User: The target is a DUF1311 domain-containing protein from Legionella, possibly just one domain of it: MINMKLKATLIACLSVLTLSSYANSSENKEVILQQCHDLASTVASLVSSQAKKTCAEKLVIASLHIDTAADWIVEDVHSAAKQELDNAIYSLQYAELNSCNRYIQISHSKLEAQRIKSLL

The starting antibody Fv, numbered sequentially along each chain, is: VH: DVQLQESGPGLVKPSQSLSLTCSVTGYSDDSSRRENWIRQFPGNKLEWMGYINKDEIVLYNPSLKNRVSITRDTSKNQFFLKLNSVTAEDTARYYCTRRKKRNRYWGQGTLVTVSA VL: DIVMTQSQKFMSTSVGDRVSITCKASQNQGDKLAWYQQKPGQSPKLLIYSKSVRMTGVPDRFTGSGSGTDFTLTINNMKSEDLADYFCQQFWFYDGTFGAGTKLELK

Structure prediction before any mutation:
């Protein structure tokens, strides 16, 4: 009785974990890719509001790094994708700390880049 | 099915600007798209010139960045190349391309000759 | 900047041969290398992606291999329709830098 219940629970847990891992991995990749592209577009949309040239340049650089991270995610090279997101985060943090326009949206974009990185 | 077609003048005089249009048909919206210009010299060497991405951010080959511009008109499904101050060394077949994830779509290419 | 070197501009071959075309990257860039085929009068066609993945419709006689900085496209049982220019490309950013190409010719 106890051994059969334990076996059934173990088998069900293993089945749920493996199916959940597989389904999450497939869904996560396409969702993560869409989140990267949406974030890159959000950051790009902040460029036209910048008065300082350096602010515009950092936001362009950040957007390009996020797009490049998506390229690496397509190729399943998560270490390279994480490095690209770190480069984007660095550029967004510079913009956040240097009186760039729309700094609230810049800060949110930095946090979103950090969140996407944590999913990899 | 995406198709690309280059158009523009086949002959350009030195020191003038080269202007080309890429017309895209069979459109499918794709958040990963990048639209490129690539040229092929006599002797078959290929050179990437630059791209414009879905957010209209441009990136140029550093060897060309002072002379090249790439722009887009999404209402016409077209993107454009302008190359300033051309010389005979700019004589090449010019291709427009579109990257969509792993897929590459190429136009047939248009020959541009720079000659007095 | 990354330089892609195809050391042989021309290679003479015969139908049925095993042909190996090499490409050397100036820096170790991982496995992100593509091979293109270009026949006369045509635009380049992507054959191999990510070093060794054949695109749909590419015959099994085309194989890509290599590691680090040294990459090879191999054509087993070469056929007359395989006479073309072959280019390597490093593709991890902006569709990347091309090699100068290798032309296959009949002996």
């Amino acid at each position: 009785m106890i051994n059969m219940k334990l076996k059934a629970t173990l088998i069900a847990c293993l089945s749920v974990l493996t199916l959940s891992s597989y389904a999450n991995s497939s869904e996560n990749k396409e969702v993560i890719l869409q989140q990267c592209h949406d974030l890159a577009s959000t950051v790009a949309s902040l460029v036209s509001s910048q008065a300082k040239k350096t602010c515009a340049e950092k936001l362009v650089i950040a957007s390009l790094h996020i797009d490049t991270a998506a390229d690496w995610i397509v190729e399943d090279v998560h270490s390279a994708a994480k490095q690209e997101l770190d480069n984007a985060i660095y550029s967004l943090q510079y913009a956040e700390l240097n009186s760039c326009n729309r700094y609230i949206q810049i800060s949110h974009s930095k946090l979103e880049a950090q969140r996407i990185k944590s999913l990899l | 099915d995406v198709q690309l077609q280059e158009s523009g003048p086949g002959l350009v005089k030195p020191s003038q600007s080269l202007s080309l249009t890429c017309s895209v048909t069979g459109y499918s919206d794709d958040s990963s798209r990048r639209e490129n210009w690539i040229r092929q010299f006599p002797g078959n060497k290929l050179e990437w010139m630059g791209y414009i991405n879905k957010d209209e951010i441009v990136l140029y080959n550093p060897s060309l960045k002072n002379r090249v511009s790439i722009t887009r008109d999404t209402s016409k499904n077209q993107f454009f190349l302008k190359l300033n101050s051309v010389t005979a060394e700019d004589t090449a077949r010019y291709y427009c391309t579109r990257r969509k994830k792993r897929n590459r779509y190429w136009g047939q290419g248009t020959l541009v000759t720079v000659s007095a | 900047d990354i330089v892609m070197t195809q050391s042989q501009k021309f290679m003479s071959t015969s139908v049925g041969d095993r042909v190996s075309i090499t490409c050397k990257a100036s820096q170790n860039q991982g496995d992100k290398l593509a091979w293109y085929q270009q026949k006369p009068g045509q635009s380049p066609k992507l054959l191999i992606y990510s070093k060794s993945v054949r695109m749909t419709g590419v015959p099994d006689r085309f194989t890509g291999s290599g590691s680090g900085t040294d990459f090879t496209l191999t054509i087993n049982n070469m056929k007359s329709e395989d006479l073309a220019d072959y280019f390597c490309q490093q593709f991890w950013f902006y569709d990347g830098t091309f090699g100068a190409g290798t032309k296959l010719e009949l002996k």

How does it sit?

Advisor: All structures and binding outcomes here are computed, and none has been checked by experiment. The Fv lies against a mostly helical surface. VH Ser31 and Lys54 rest on target His37, VH Asp55 hydrogen-bonds to Ser41 near the like-charged Asp67, and VH Ile57 touches Ala44 and Leu64. VH Arg34, Lys101 and Arg102 form salt bridges with target Asp71, Glu30 and Glu75, respectively. VL Lys32, Tyr49 and Phe93 lie against target Trp72, Glu75 and Thr68, in that order.

User: Should VL Lys32Thr be considered a gain-of-binding variant?

Advisor: No, it is predicted to lose a great deal of binding. Lys32 in CDR-L1 lies against target Trp72, whereas the threonine meets Asn87 in a different pose. The long lysine may help hold the starting arrangement, which remains the baseline.

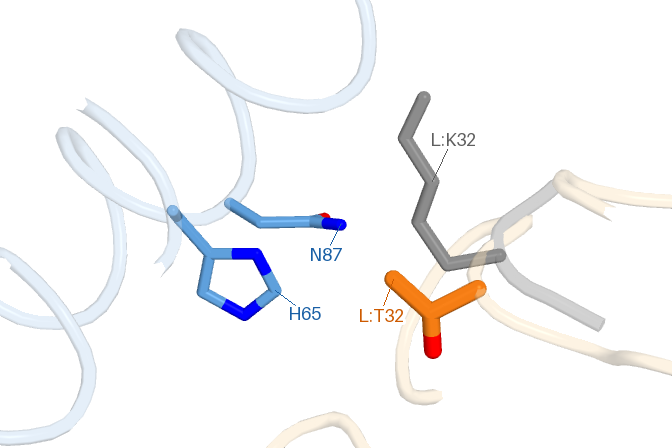
VL Lys32Thr near target His65 and Asn87, with the old binder laid onto the new pose, the old side chain gray, the new one orange and target residues blue. Each close-up shows one of several predicted models, with close polar atoms joined by dashes; the text counts only contacts that most of the models share.

User: Is predicted binding lower or higher after VH Asp55Tyr?

Advisor: Much lower in the prediction, so the baseline stays. Asp55 in CDR-H2 hydrogen-bonds to target Ser41 and fits against Ala44. Tyrosine instead lies on target His37, the pose shifts, and VH Ser31 and Lys54 lose that histidine. The ring is probably too bulky for this spot.

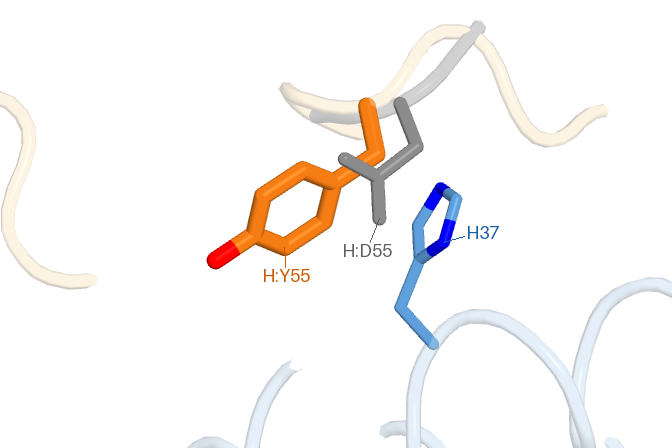
VH Asp55Tyr and target His37, with the old binder laid onto the new pose.

User: What's VH Lys100Gln likely to do to binding?

Advisor: It is expected to enhance it, and this variant becomes the baseline. Neither side chain at this CDR-H3 position touches the target consistently, so direct contacts don't explain the gain. The pose shifts, perhaps because a very basic loop has shed a charge.

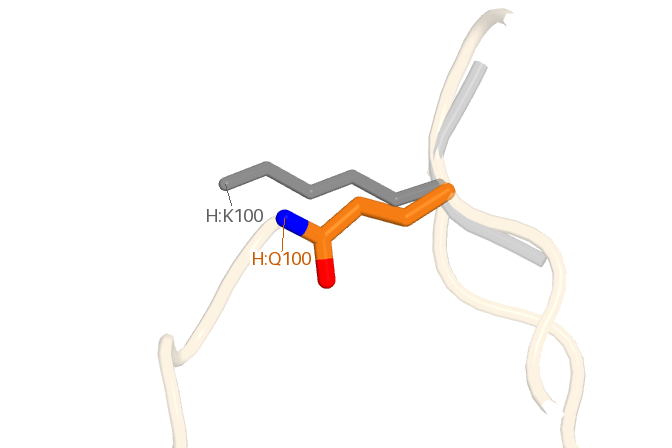
VH Lys100Gln, with the old binder laid onto the new pose and no target residue near enough to draw.

User: Is the VH Leu59Pro variant predicted to bind weaker than the baseline, or stronger?

Advisor: Stronger, according to the prediction, and the mutation is kept. Leu59 in CDR-H2 has no lasting contact, while proline settles against target Leu64. Its ring offers a compact nonpolar surface and may also steady the backbone.

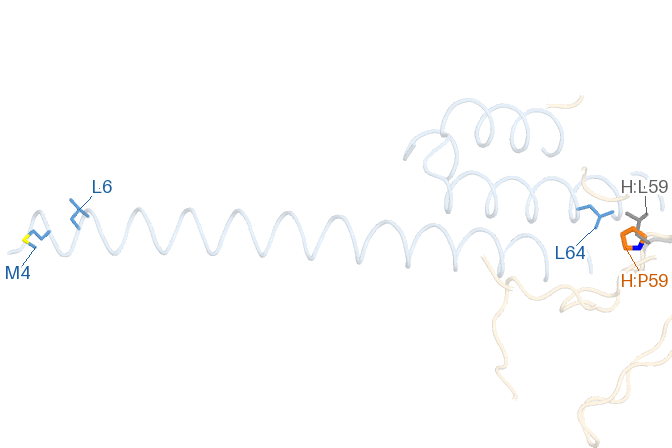
VH Leu59Pro with target Met4, Leu6 and Leu64.

User: Describe how the VH Arg34Lys variant binds compared with the baseline.

Advisor: It is modelled as binding more tightly and becomes the new baseline. Arginine in CDR-H1 pairs with target Asp71, but lysine bridges both Asp67 and Asp71. Its compact charged tip seems to suit these acids, a helical turn apart.

VH Lys54 gives up a salt bridge to Asp67 present in the previous baseline, but VH Asp55 no longer crowds that acid. VH Ile57 also gains target Val60, VH Arg102 gains a salt bridge to Asp76, and VL Phe91 reaches Trp72.

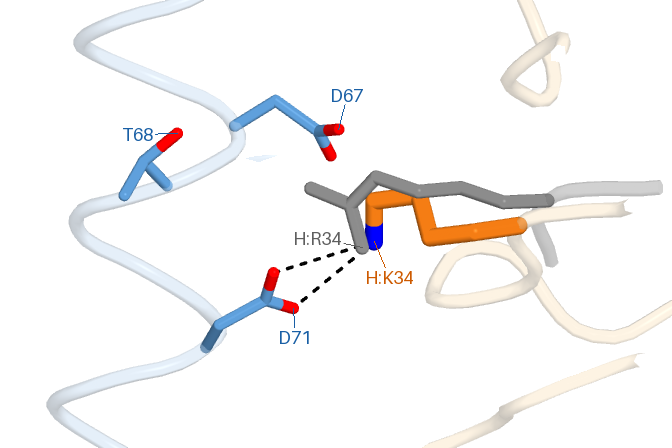
VH Arg34Lys with target Asp67, Thr68 and Asp71.

User: VH Ile57Leu + VL Lys32Thr: good idea or bad idea for binding?

Advisor: Good idea; predicted affinity rises, and both are carried forward. VH Leu57 keeps target Val60 and Leu64 but lets go of Ala44. VL Thr32 stays on Trp72, as the lysine did. In CDR-H3, Arg99 and Arg104 take over the salt bridging to target Glu75 from Arg102, and Arg99 also rests on Asp71.

Neither mutation can be credited alone. Lys32Thr fared very poorly in the starting design, so its effect appears to depend on the surrounding residues.

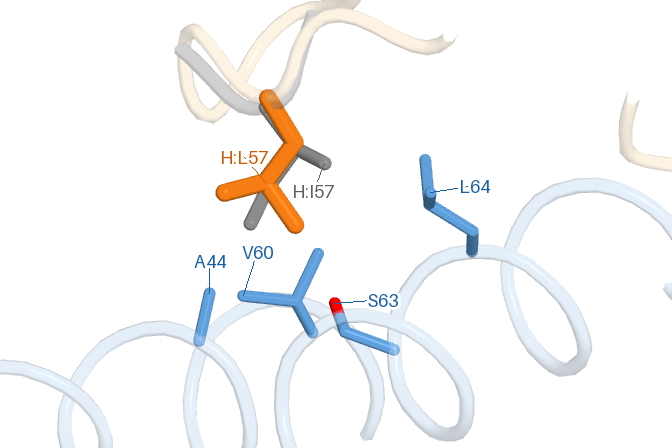
VH Ile57Leu with target Ala44, Val60, Ser63 and Leu64.

User: Does VL Phe93Asn count as a gain-of-binding variant?

Advisor: No, it loses binding in the model and is dropped. In this baseline, Phe93 in CDR-L3 covers target Ile61, Leu64 and His65, while asparagine only grazes Trp72. VH Arg99 and Arg104 also lose their hold on Glu75, although VH Lys101 pairs with Glu30. The small amide apparently offers nothing to replace the ring's nonpolar contact.

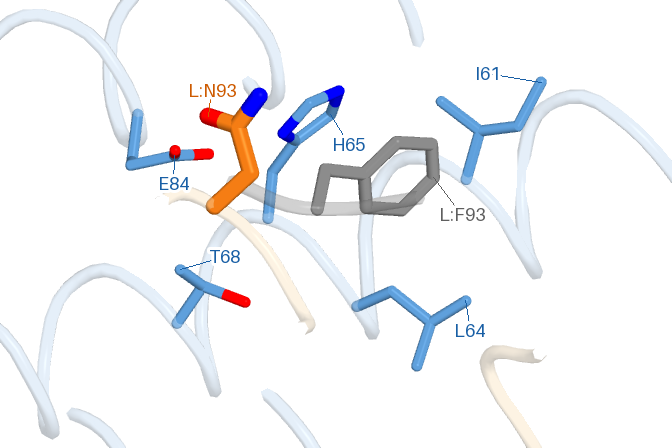
VL Phe93Asn with target Ile61, Leu64, His65, Thr68 and Glu84.

User: After VL Trp92Leu, is computed binding lower or higher?

Advisor: Neither; it is predicted to be essentially the same, so the baseline stands. Trp92 in CDR-L3 lies on target Ala80 and Gln83. Leucine makes no persistent contact, and VL Phe91 comes off Trp72 too. Those contacts seem to contribute little.

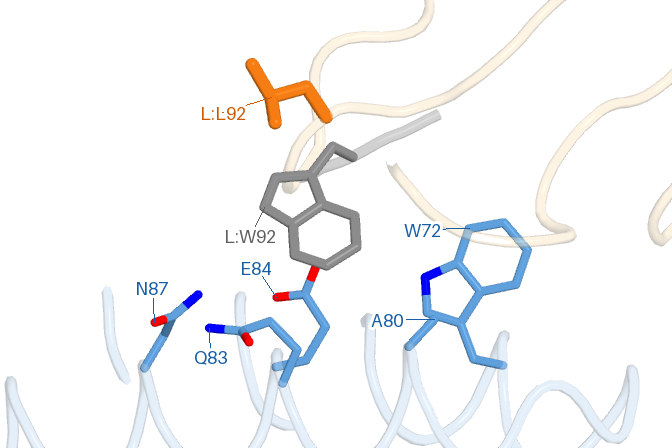
VL Trp92Leu with target Trp72, Ala80, Gln83, Glu84 and Asn87.

User: What's VL Phe91Ser + Phe93Ser likely to do to binding?

Advisor: Likely nothing, by the prediction, and neither is kept. Ser91 still touches target Trp72. Ser93 leaves the Ile61, Leu64 and His65 patch but hydrogen-bonds to Glu84 through side chain and backbone, while the backbone of VL Trp92 bonds to Trp72. These polar contacts may offset the lost aromatic surface.

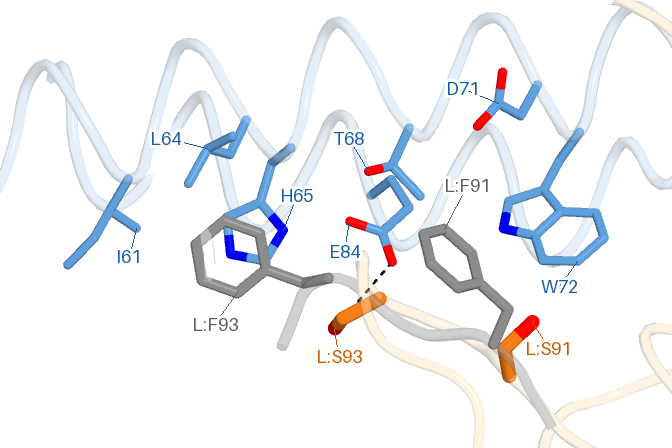
VL Phe91Ser + Phe93Ser with target Ile61, Leu64, His65, Trp72 and Glu84 among the residues drawn.

User: Would the VL Tyr94Gly variant be expected to bind weaker or stronger than the baseline?

Advisor: Probably neither; they are predicted to be roughly equal, and tyrosine stays. This CDR-L3 ring has no steady hold on the target, and glycine only brushes Thr68 and Asp71, so there seems little to lose or gain.

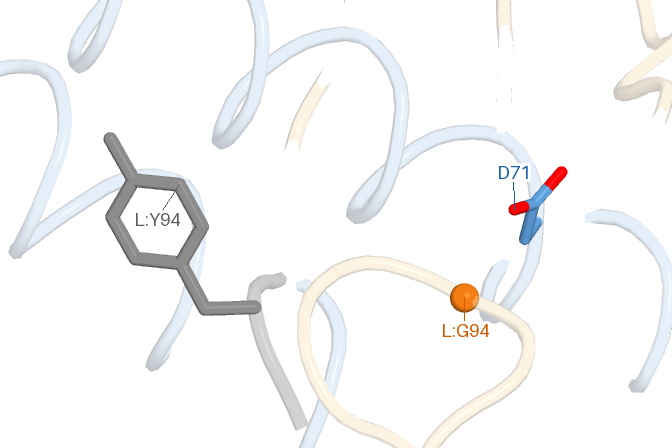
VL Tyr94Gly and target Asp71, with the old binder laid onto the new pose.

User: Describe how VH Arg102Ser + VL Phe93Ser binds relative to the baseline.

Advisor: It is predicted to bind more weakly and is set aside. VH Arg102, though near the like-charged target Lys29, forms a salt bridge with Asp76, leans on Val74 and hydrogen-bonds to its backbone. Serine offers just a hydrogen bond to Glu75. VL Ser93 leaves the nonpolar patch and this time finds no stable partner.

VH Arg99 and Arg104 again lose Glu75 as VH Lys101 picks up Glu30. That also happens with Phe93Asn, so the loss cannot be pinned on Arg102Ser alone.

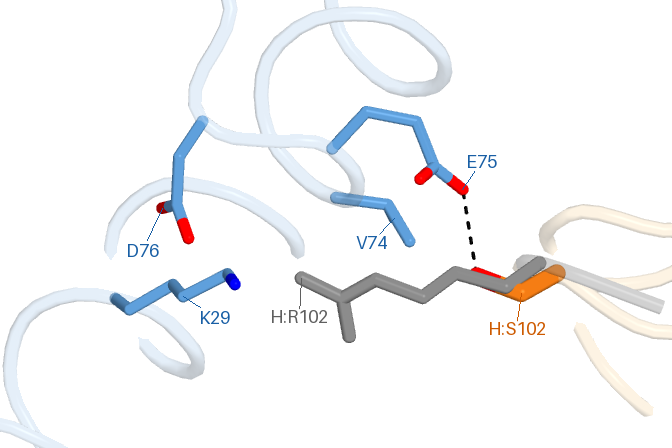
VH Arg102Ser with target Lys29, Val74, Glu75 and Asp76.

User: VH Leu57Phe: good or bad idea for binding?

Advisor: Bad idea; computed binding drops steeply, and leucine stays. Leu57 fits against target Val60 and Leu64, whereas phenylalanine lies among Ala40, Ser41, Ala44, Ser63 and Asp67 in a different pose. The rigid ring probably cannot fit where the aliphatic side chains do.

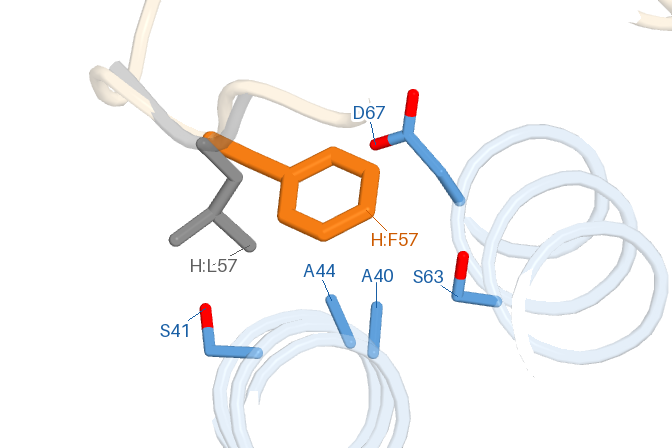
VH Leu57Phe with target Ala40, Ser41, Ala44, Ser63 and Asp67, the old binder laid onto the new pose.

User: Should VL Val53Lys be considered a gain-of-binding variant?

Advisor: No, the predicted effect is neutral, and the baseline is unchanged. Val53 in CDR-L2 makes no regular contact, while lysine hydrogen-bonds to the backbone of target Glu75. That bond may barely repay the cost of pinning down a flexible, hydrated side chain.

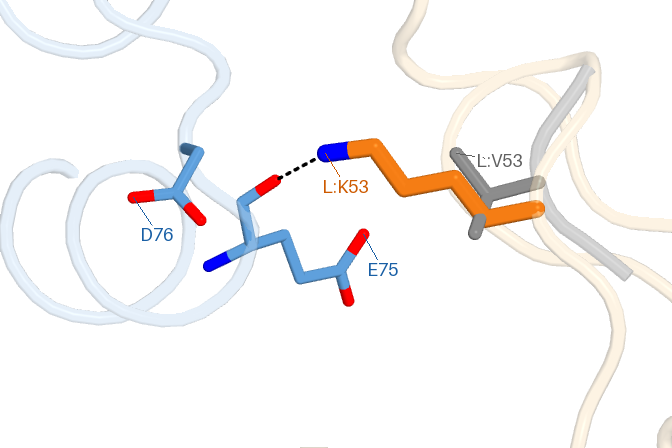
VL Val53Lys with target Glu75 and Asp76.

User: Is predicted binding lower or higher with VL Phe91Met?

Advisor: Neither; the modelled binding is much the same, so phenylalanine remains. Methionine lies against target Trp72 just as the ring does, suggesting that this CDR-L3 contact need not be aromatic.

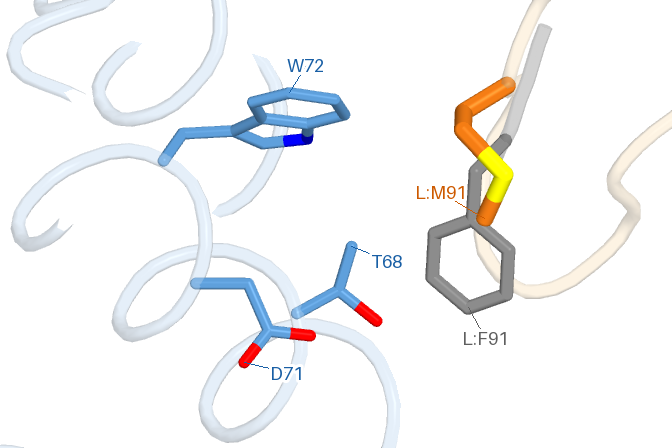
VL Phe91Met with target Thr68, Asp71 and Trp72.

User: What's VL Phe91His likely to do to binding?

Advisor: No real change is expected, and it is not adopted. The smaller, more polar ring keeps the contact with target Trp72. Together with methionine and the serine pair, this suggests a tolerant position.

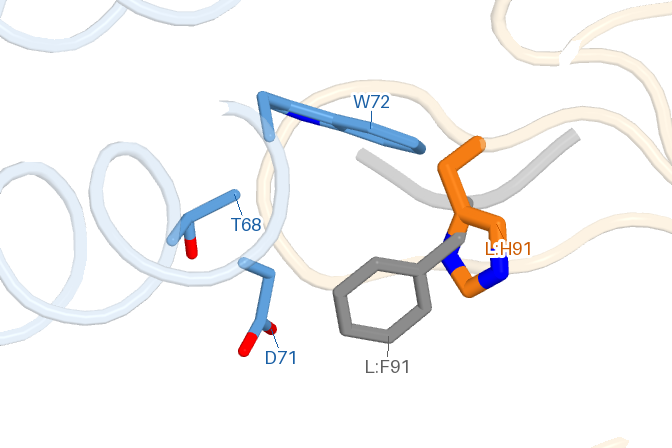
VL Phe91His with target Thr68, Asp71 and Trp72.

User: Which design is best overall?

Advisor: The one carrying VH Arg34Lys + Ile57Leu + Leu59Pro + Lys100Gln and VL Lys32Thr. It is predicted to bind far better than the start, with a confidently modelled interface: VH: DVQLQESGPGLVKPSQSLSLTCSVTGYSDDSSRKENWIRQFPGNKLEWMGYINKDELVPYNPSLKNRVSITRDTSKNQFFLKLNSVTAEDTARYYCTRRQKRNRYWGQGTLVTVSA VL: DIVMTQSQKFMSTSVGDRVSITCKASQNQGDTLAWYQQKPGQSPKLLIYSKSVRMTGVPDRFTGSGSGTDFTLTINNMKSEDLADYFCQQFWFYDGTFGAGTKLELK

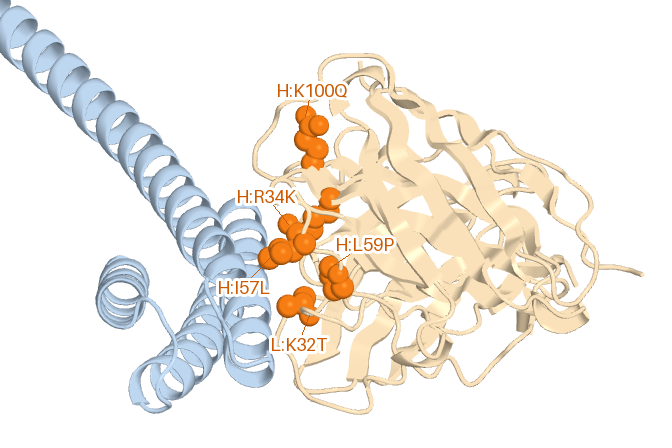
The final complex, with the target pale blue, the binder pale orange and side chains that differ from the start as orange spheres.

User: What does this target want from a binder?

Advisor: The predictions favor well-placed positive charges along its acidic stretch: lysine at VH 34 for Asp67 and Asp71, arginines at VH 99 and 104 for Glu75, and probably arginine at VH 102 for Asp76. More charge is not automatically better, since glutamine beats lysine at VH 100 and lysine adds nothing at VL 53.

The target's nonpolar patch around Val60, Ile61 and Leu64 suits an aliphatic residue at VH 57, proline at VH 59 and phenylalanine at VL 93. Its Ser41 is well served by the small, polar VH Asp55. VL 91, 92 and 94 tolerate the changes tried, while threonine at VL 32, beside target Trp72, appears to depend on context.

The predictions argue against bulky aromatics at VH 55 or 57, and against removing the VL Phe93 ring without compensating contacts.